Designing a minibinder against the methyltransferase RsmD

The target is the 16S rRNA (guanine(966)-N(2))-methyltransferase RsmD from Ichthyocystis: MGRLVIHGGRWRSRAISFIDDTSVRPTPVRLRETLFNWLGQDLSGLQCLDLFAGSGILAFEALSRGAAGAAFVDNDPRAIIGVHRAVVDLQTENNTKIFRRDATSFLRSFKDSSLHYDIVFLDPPFGMDSLLLDSILLLEKKLIFGSVVYVESPISVCLSNVWHLLKRKKVASVFGSLWRLGCRG

The starting design is a 65-residue minibinder: MRRYRLRYEFDPADREYVERKLRGASDFLDFRVRPNGPSSVTLIFESREDYDIAVLLLEFMSLRR

Predicted starting complex, target first:
């Protein structure tokens, strides 16, 4: 059993547990700190999607900082079990949803421009470049304009011109970048 | 039709926690709950995969922290 600590908001210093015999790769602590400095300390009213949830730490951090709700998507039962325990332990069932599904299958189930999330965390397993690309292309079609997407990757990604790069940072061997979907339809 | 039954005994003091656990689990597992008594239920699955996940879930959530 692994543990991750929430860094800010109402659950600061609370630990969430996860099954650490999975291939879950936690976001580097420094990069998670940087991400939430970019997003801000008060995320009130925002809806978040953790598209490759793993431990769920990014969405839990957002909820701790006041996000109105979060959805967790992962196809690994061990990740889903861990996220479920954390949701129950933090008593956040009323504003969270858990989907045991493939990220691309989840995204394909929405009509174009109908996916209403303000912040999307896109952190697929490293070495799955086609999954990352497919997810970005689906988000481009499905997500409402003006939404922000965080991408975590071992390489510096370059997205199409409908995405506006807001921030980028490398920590150790990991790039984190924040993008806004910019075209109005 | 094959069914998989999981008998789950729990501390009566944990009833509320168990109810929240099972209610939330129904979002990602397909099962029915049959009460056996005040601190005992049987979970009934149509899928072996969902049964195996439920066994792991109950074991993991019993690790108190």
């Amino acid at each position: 059993m692994g543990r991750l600590v929430i860094h800010g908001g109402r659950w600061r210093s609370r630990a969430i547990s996860f099954i650490d015999d999975t291939s879950v790769r936690p976001t580097p602590v420094r990069l998670r700190e940087t991400l939430f400095n970019w997003l801000g300390q008060d995320l009130s009213g925002l809806q978040c999607l953790d598209l490759f949830a793993g431990s769920g730490i990014l969405a839990f951090e957002a909820l701790s900082r006041g996000a109105a709700g979060a959805a967790f998507v992962d196809n690994d039962p061990r990740a889903i079990i861990g996220v479920h325990r954390a949701v129950v332990d933090l008593q956040t069932e009323n504003n969270t949803k858990i989907f045991r599904r493939d990220a691309t299958s989840f995204l394909r189930s929405f009509k174009d421009s109908s996916l209403h999330y303000d912040i999307v965390f896109l952190d697929p397993p490293f070495g799955m470049d086609s999954l990352l690309l497919d997810s970005i292309l689906l988000l481009e079609k499905k997500l409402i304009f003006g939404s922000v997407v965080y991408v975590e990757s071992p390489i510096s990604v370059c997205l199409s011109n409908v995405w506006h790069l807001l921030k980028r940072k490398k920590v150790a061997s990991v790039f984190g970048s924040l993008w806004r979907l910019g075209c109005r339809g | 039709m094959r069914r998989y039954r999981l008998r789950y005994e729990f501390d009566p003091a944990d009833r509320e926690y168990v109810e929240r656990k099972l209610r939330g689990a129904s979002d990602f597992l397909d099962f029915r709950v049959r009460p056996n008594g005040p601190s005992s239920v049987t979970l009934i699955f149509e899928s072996r995969e969902d049964y195996d996940i439920a066994v792991l879930l109950l074991e993991f959530m019993s690790l108190r922290r």

The site centers on a target helix carrying P77, I80, I81, H84, R85, V88 and D89. Around it lie the target's M1, S17, F18, I19, E93, I98 and R100. The binder meets this surface with two helices and a short tail. All structures and effects on binding described here come from calculation, not experiment. Each round alters the best design so far.

What does L57R, in the binder's second helix, do?

Result: The variant is predicted to bind far more weakly. L57 rests against target I81 and H84, whereas the arginine version cannot be placed with confidence. A charge is probably hard to bury against this largely nonpolar patch.

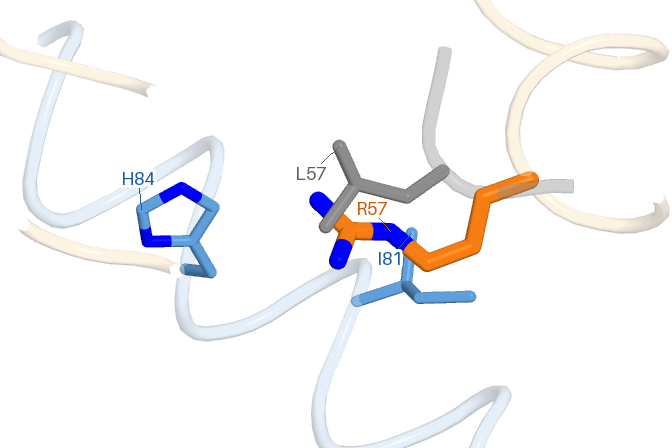
L57R near target I81 and H84, with the old side chain gray, the new one orange and target residues blue. The close-ups each come from a single predicted structure, whose polar contacts are dashed; the discussion ignores those that don't recur across predictions.

How does L29F/E49H, in a binder loop and the second helix, fare?

Result: The calculation strongly disfavors the pair. L29 only grazes target R100, while E49 forms a salt bridge with it. The variant has no reliable docked position. Losing that charge pairing may matter, but the two changes cannot be judged separately.

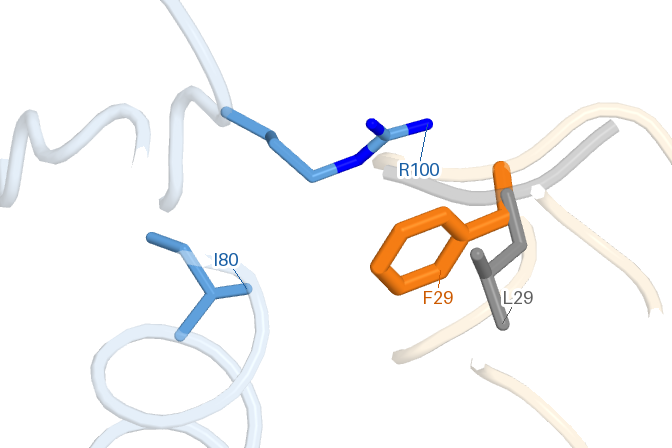
L29F near target I80 and R100.

What follows from L63K, in the binder's tail?

Result: The design is predicted to bind better, and K63 is kept. The backbone of L63 hydrogen-bonds to target R85, yet the lysine makes no consistent contact, so the contacts do not explain the gain. Lysine may simply suit an exposed position better.

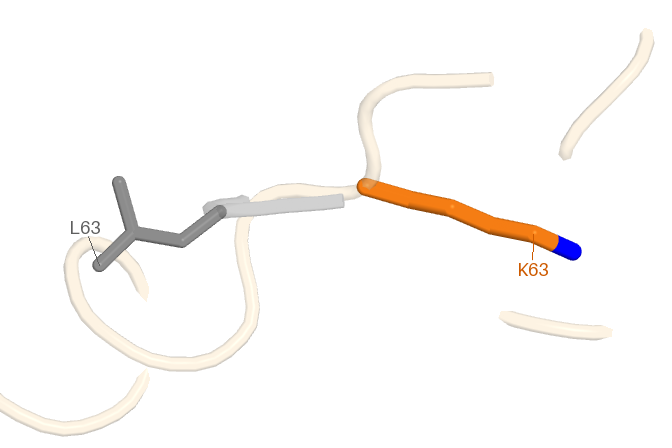
L63K, with no target residue close enough to be drawn.

What happens with A25Y, in the binder's first helix?

Result: Predicted binding is much worse. A25 just brushes target H84, and with tyrosine the model finds no dependable arrangement of the complex. There may be too little room for an aromatic ring.

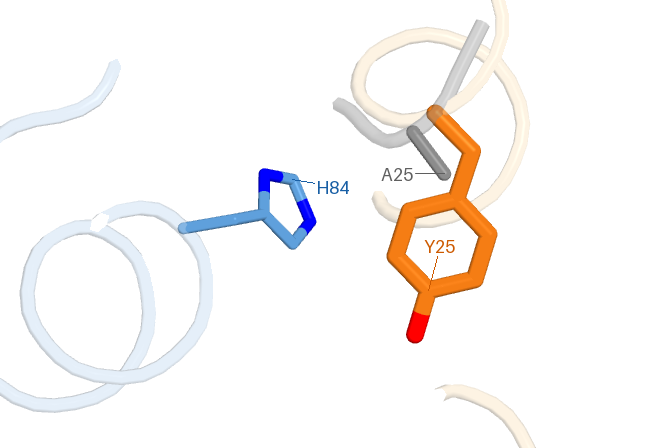
A25Y beside target H84.

How does D27H/L57M, with one change in each binder helix, compare?

Result: The calculation favors it, and both changes carry forward. Position 27 only skims target I98 before and after. M57 packs against target I81 and H84 as leucine did, while binder F28 loses its contact with I98. Flexible, nonpolar methionine plausibly fits where arginine does not, but neither change can be credited alone.

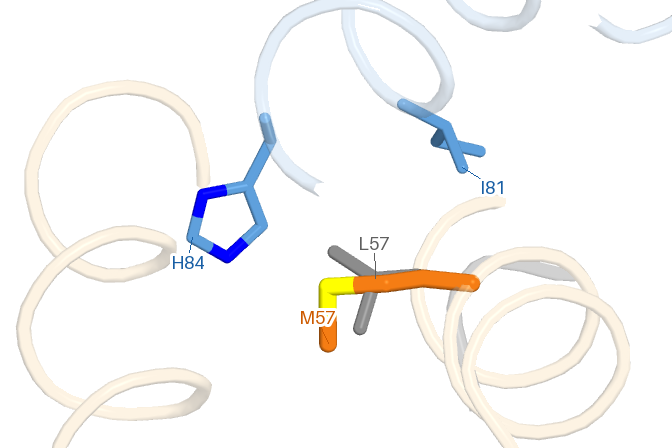
L57M against target I81 and H84.

What is the effect of F60S, near the end of the binder's second helix?

Result: This variant is expected to bind far more weakly. F60 nestles among target M1, S17, F18, I19, I81 and R85, and its backbone hydrogen-bonds to R85. With serine, the binder's placement becomes uncertain, probably because so small a polar group leaves that pocket unfilled.

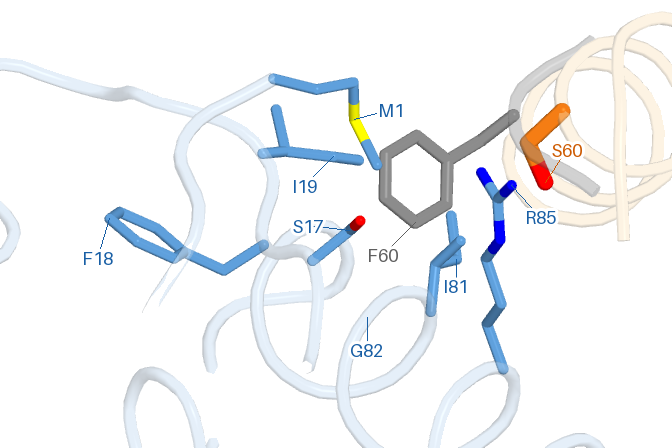
F60S among target M1, S17, F18, I19, I81 and R85.

And F28S, in the binder's first helix?

Result: It is heavily disfavored by the calculation. F28 lies against target I80 and H84 and makes a backbone hydrogen bond to R100. The serine variant yields no trustworthy model of the complex, suggesting that the ring helps seat this helix.

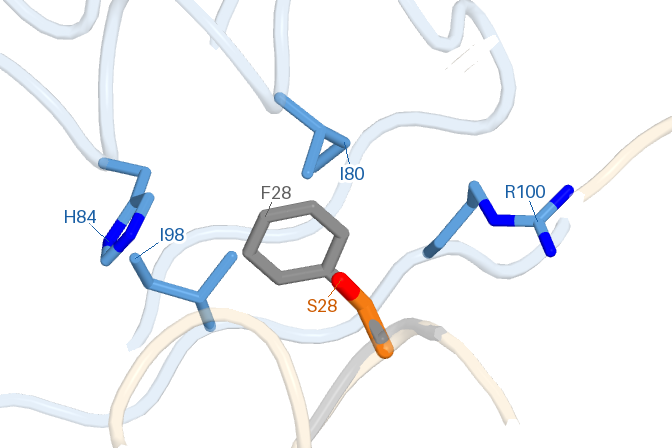
F28S near target I80, H84, I98 and R100.

What does A25Q do in that same helix?

Result: The prediction is for much weaker binding. Alanine's light touch on target H84 gives way to a complex with no well-defined arrangement. Glutamine and tyrosine differ chemically but both outsize alanine, which points to limited space.

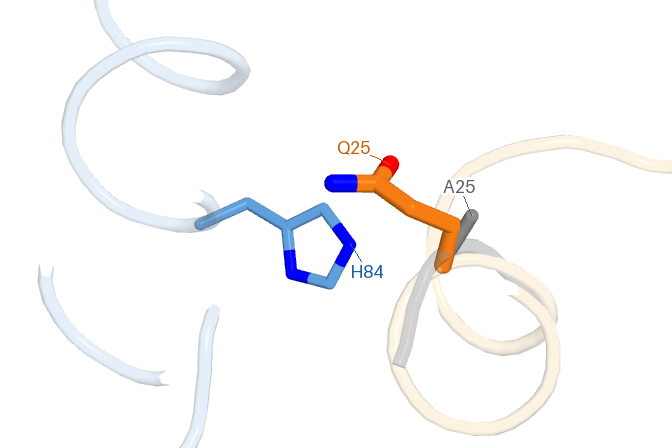
A25Q beside target H84.

How does the binder respond to F60N?

Result: It is predicted to bind far worse. N60 keeps the backbone hydrogen bond to target R85, but of phenylalanine's packing partners only I81 remains. Binder L56 also loses touch with target I19. Together with the serine result, this suggests that the pocket needs nonpolar bulk.

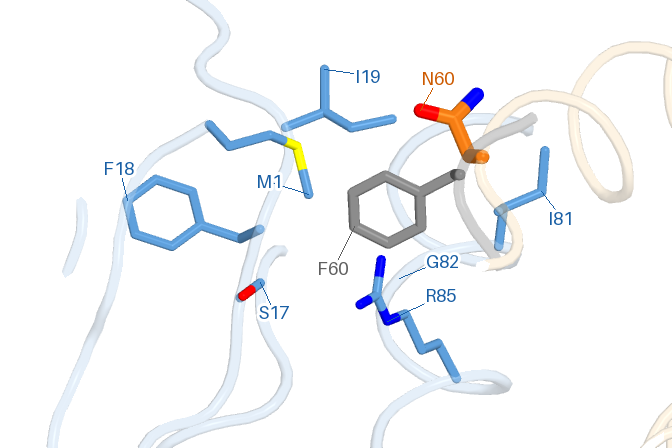
F60N among target M1, S17, F18, I19, I81 and R85.

What comes of Y17E, in the binder's first helix?

Result: The calculation disfavors it. Y17 packs on target V88, whereas glutamate gives up that contact and sits near the negative D89, where repulsion is likely. In the tail, K63 gains contacts with target M1 and R85, but R65 also nears the like-charged R85.

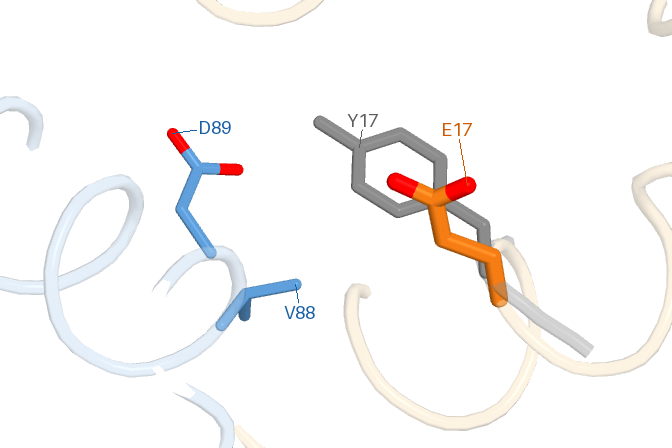
Y17E near target V88 and D89.

Where does G24R, further along that helix, lead?

Result: Predicted binding becomes far weaker. G24 lies just within reach of target H84, and the arginine variant cannot be docked convincingly. Glycine has no side chain, so it may allow a close approach that arginine obstructs.

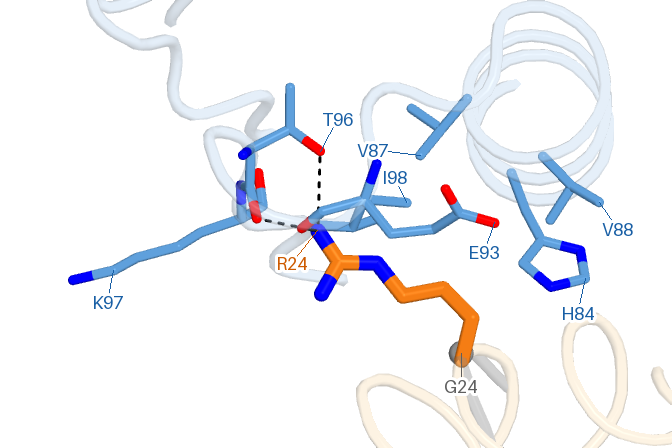
G24R near target H84, V87, V88, E93 and I98.

What about G24S?

Result: The design is predicted to bind more weakly, though the drop is smaller than with arginine. Serine brushes target H84, V87, V88, E93 and I98. Elsewhere, binder Y17 gains a hydrogen bond to D89, and R20 and F28 gain packing on Q91 and I98, respectively. More contacts need not mean a better fit: even serine may crowd this spot.

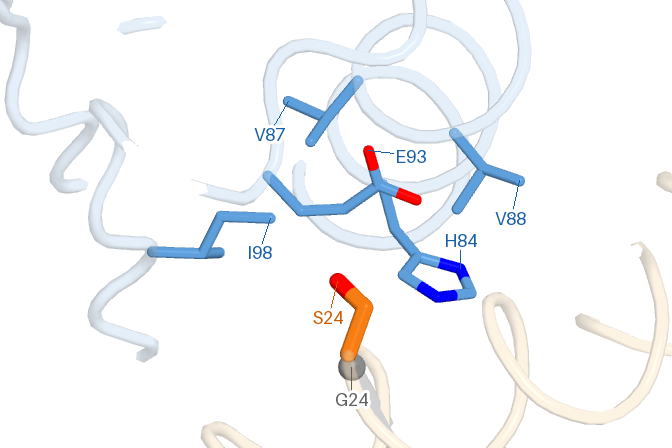
G24S near target H84, V87, V88, E93 and I98.

How does R64P, in the binder's tail, turn out?

Result: It is predicted to bind more tightly, and P64 stays. R64 only grazes target R85 and D89, and proline makes no persistent contact here. The contacts leave the reason open, although proline could stiffen the tail, and it removes a positive charge near R85.

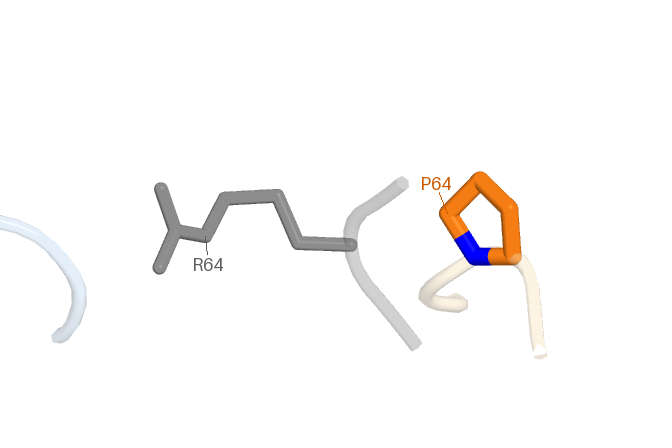
R64P, with no target residue close enough to be drawn.

What does the binder change F28V bring?

Result: The calculation disfavors it by a wide margin. Valine touches target I80 and I98 but loses phenylalanine's packing on H84 and its backbone hydrogen bond to R100. New hydrogen bonds from binder Y17, K63 and R65 do not compensate. With serine also disfavored, the position seems to need a large side chain as well as a nonpolar one.

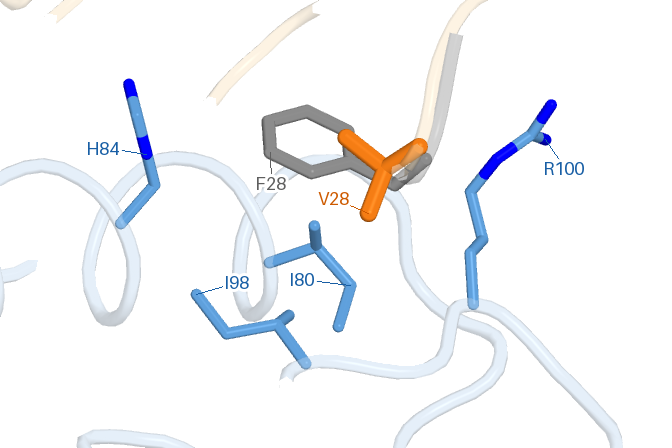
F28V near target I80, H84, I98 and R100.

What happens with K21A, in the binder's first helix?

Result: The design is predicted to bind better, and A21 is retained. Both residues hydrogen-bond to target H84 through the backbone, so that bond does not need the lysine side chain. Binder Y17 gains a hydrogen bond to target D89, while K63 packs on M1 and bonds to R85 through its backbone. Compact, helix-friendly alanine may help the binder settle.

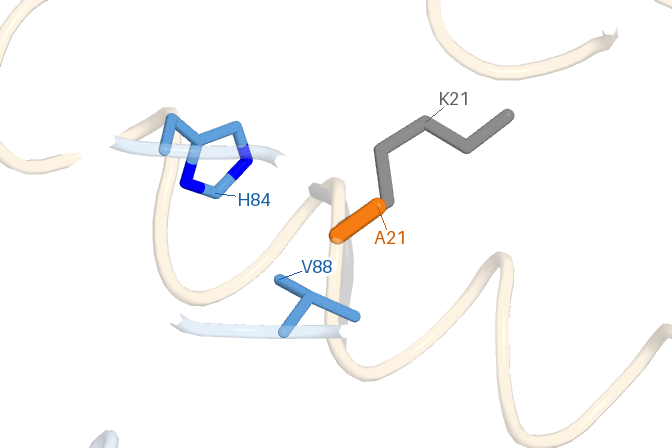
K21A near target H84 and V88.

How does A21E compare?

Result: Binding is predicted to be worse, so alanine remains. The backbone bond to target H84 persists and binder F60 gains contact with G82, so the contacts offer no clear explanation. Alanine outperforms both lysine and glutamate, hinting that small and neutral suits this position.

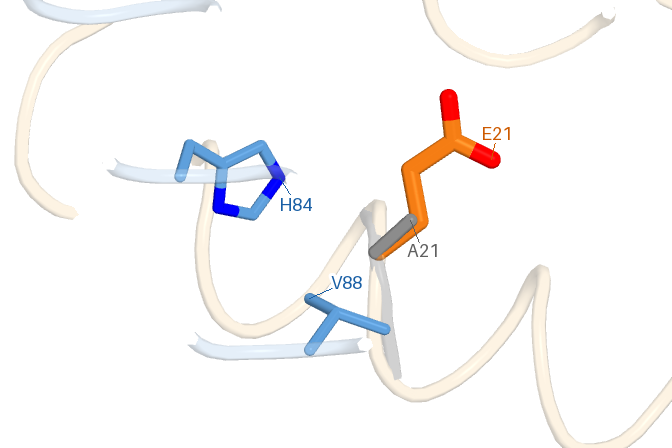
A21E near target H84 and V88.

The best design overall carries K21A/D27H/L57M/L63K/R64P. It is predicted to bind far better than the start, and its interface is modelled with confidence: MRRYRLRYEFDPADREYVERALRGASHFLDFRVRPNGPSSVTLIFESREDYDIAVLMLEFMSKPR

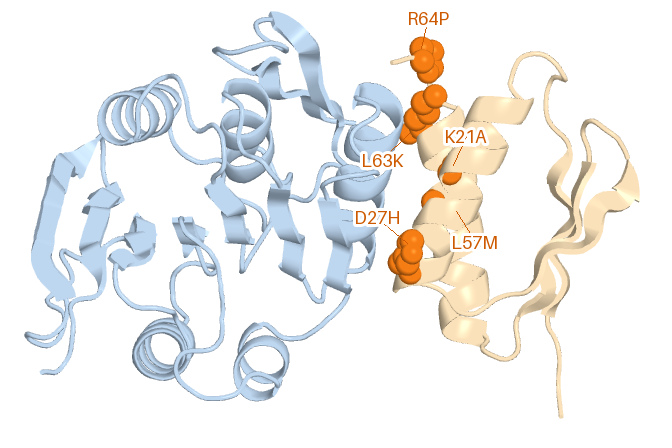
The final complex, with the target pale blue, the binder pale orange and side chains that differ from the start shown as orange spheres.

The predictions favor a nonpolar core against the target's helix. Binder F60 fills the pocket between M1, S17, F18, I19, I81 and R85, while F28 covers I80 and H84. Both positions appear to need a large ring. Position 57 suits leucine or methionine against I81 and H84, flanked by binder I53, L56 and M61, which are never varied.

Around that core, binder Y17 packs on target V88 and hydrogen-bonds to D89. Salt bridges join binder R20 to E93, E49 and D50 to R100, and R65 to D89, though their individual worth is untested. The tail is favored with K63 and P64, whose backbones both bond to target R85 in the final model.

Near target H84, the calculations prefer small residues: alanine at binder positions 21 and 25, and glycine at 24. They disfavor added bulk at those positions, smaller replacements for F28 or F60, arginine at 57, and a negative charge at 17 beside the target's D89.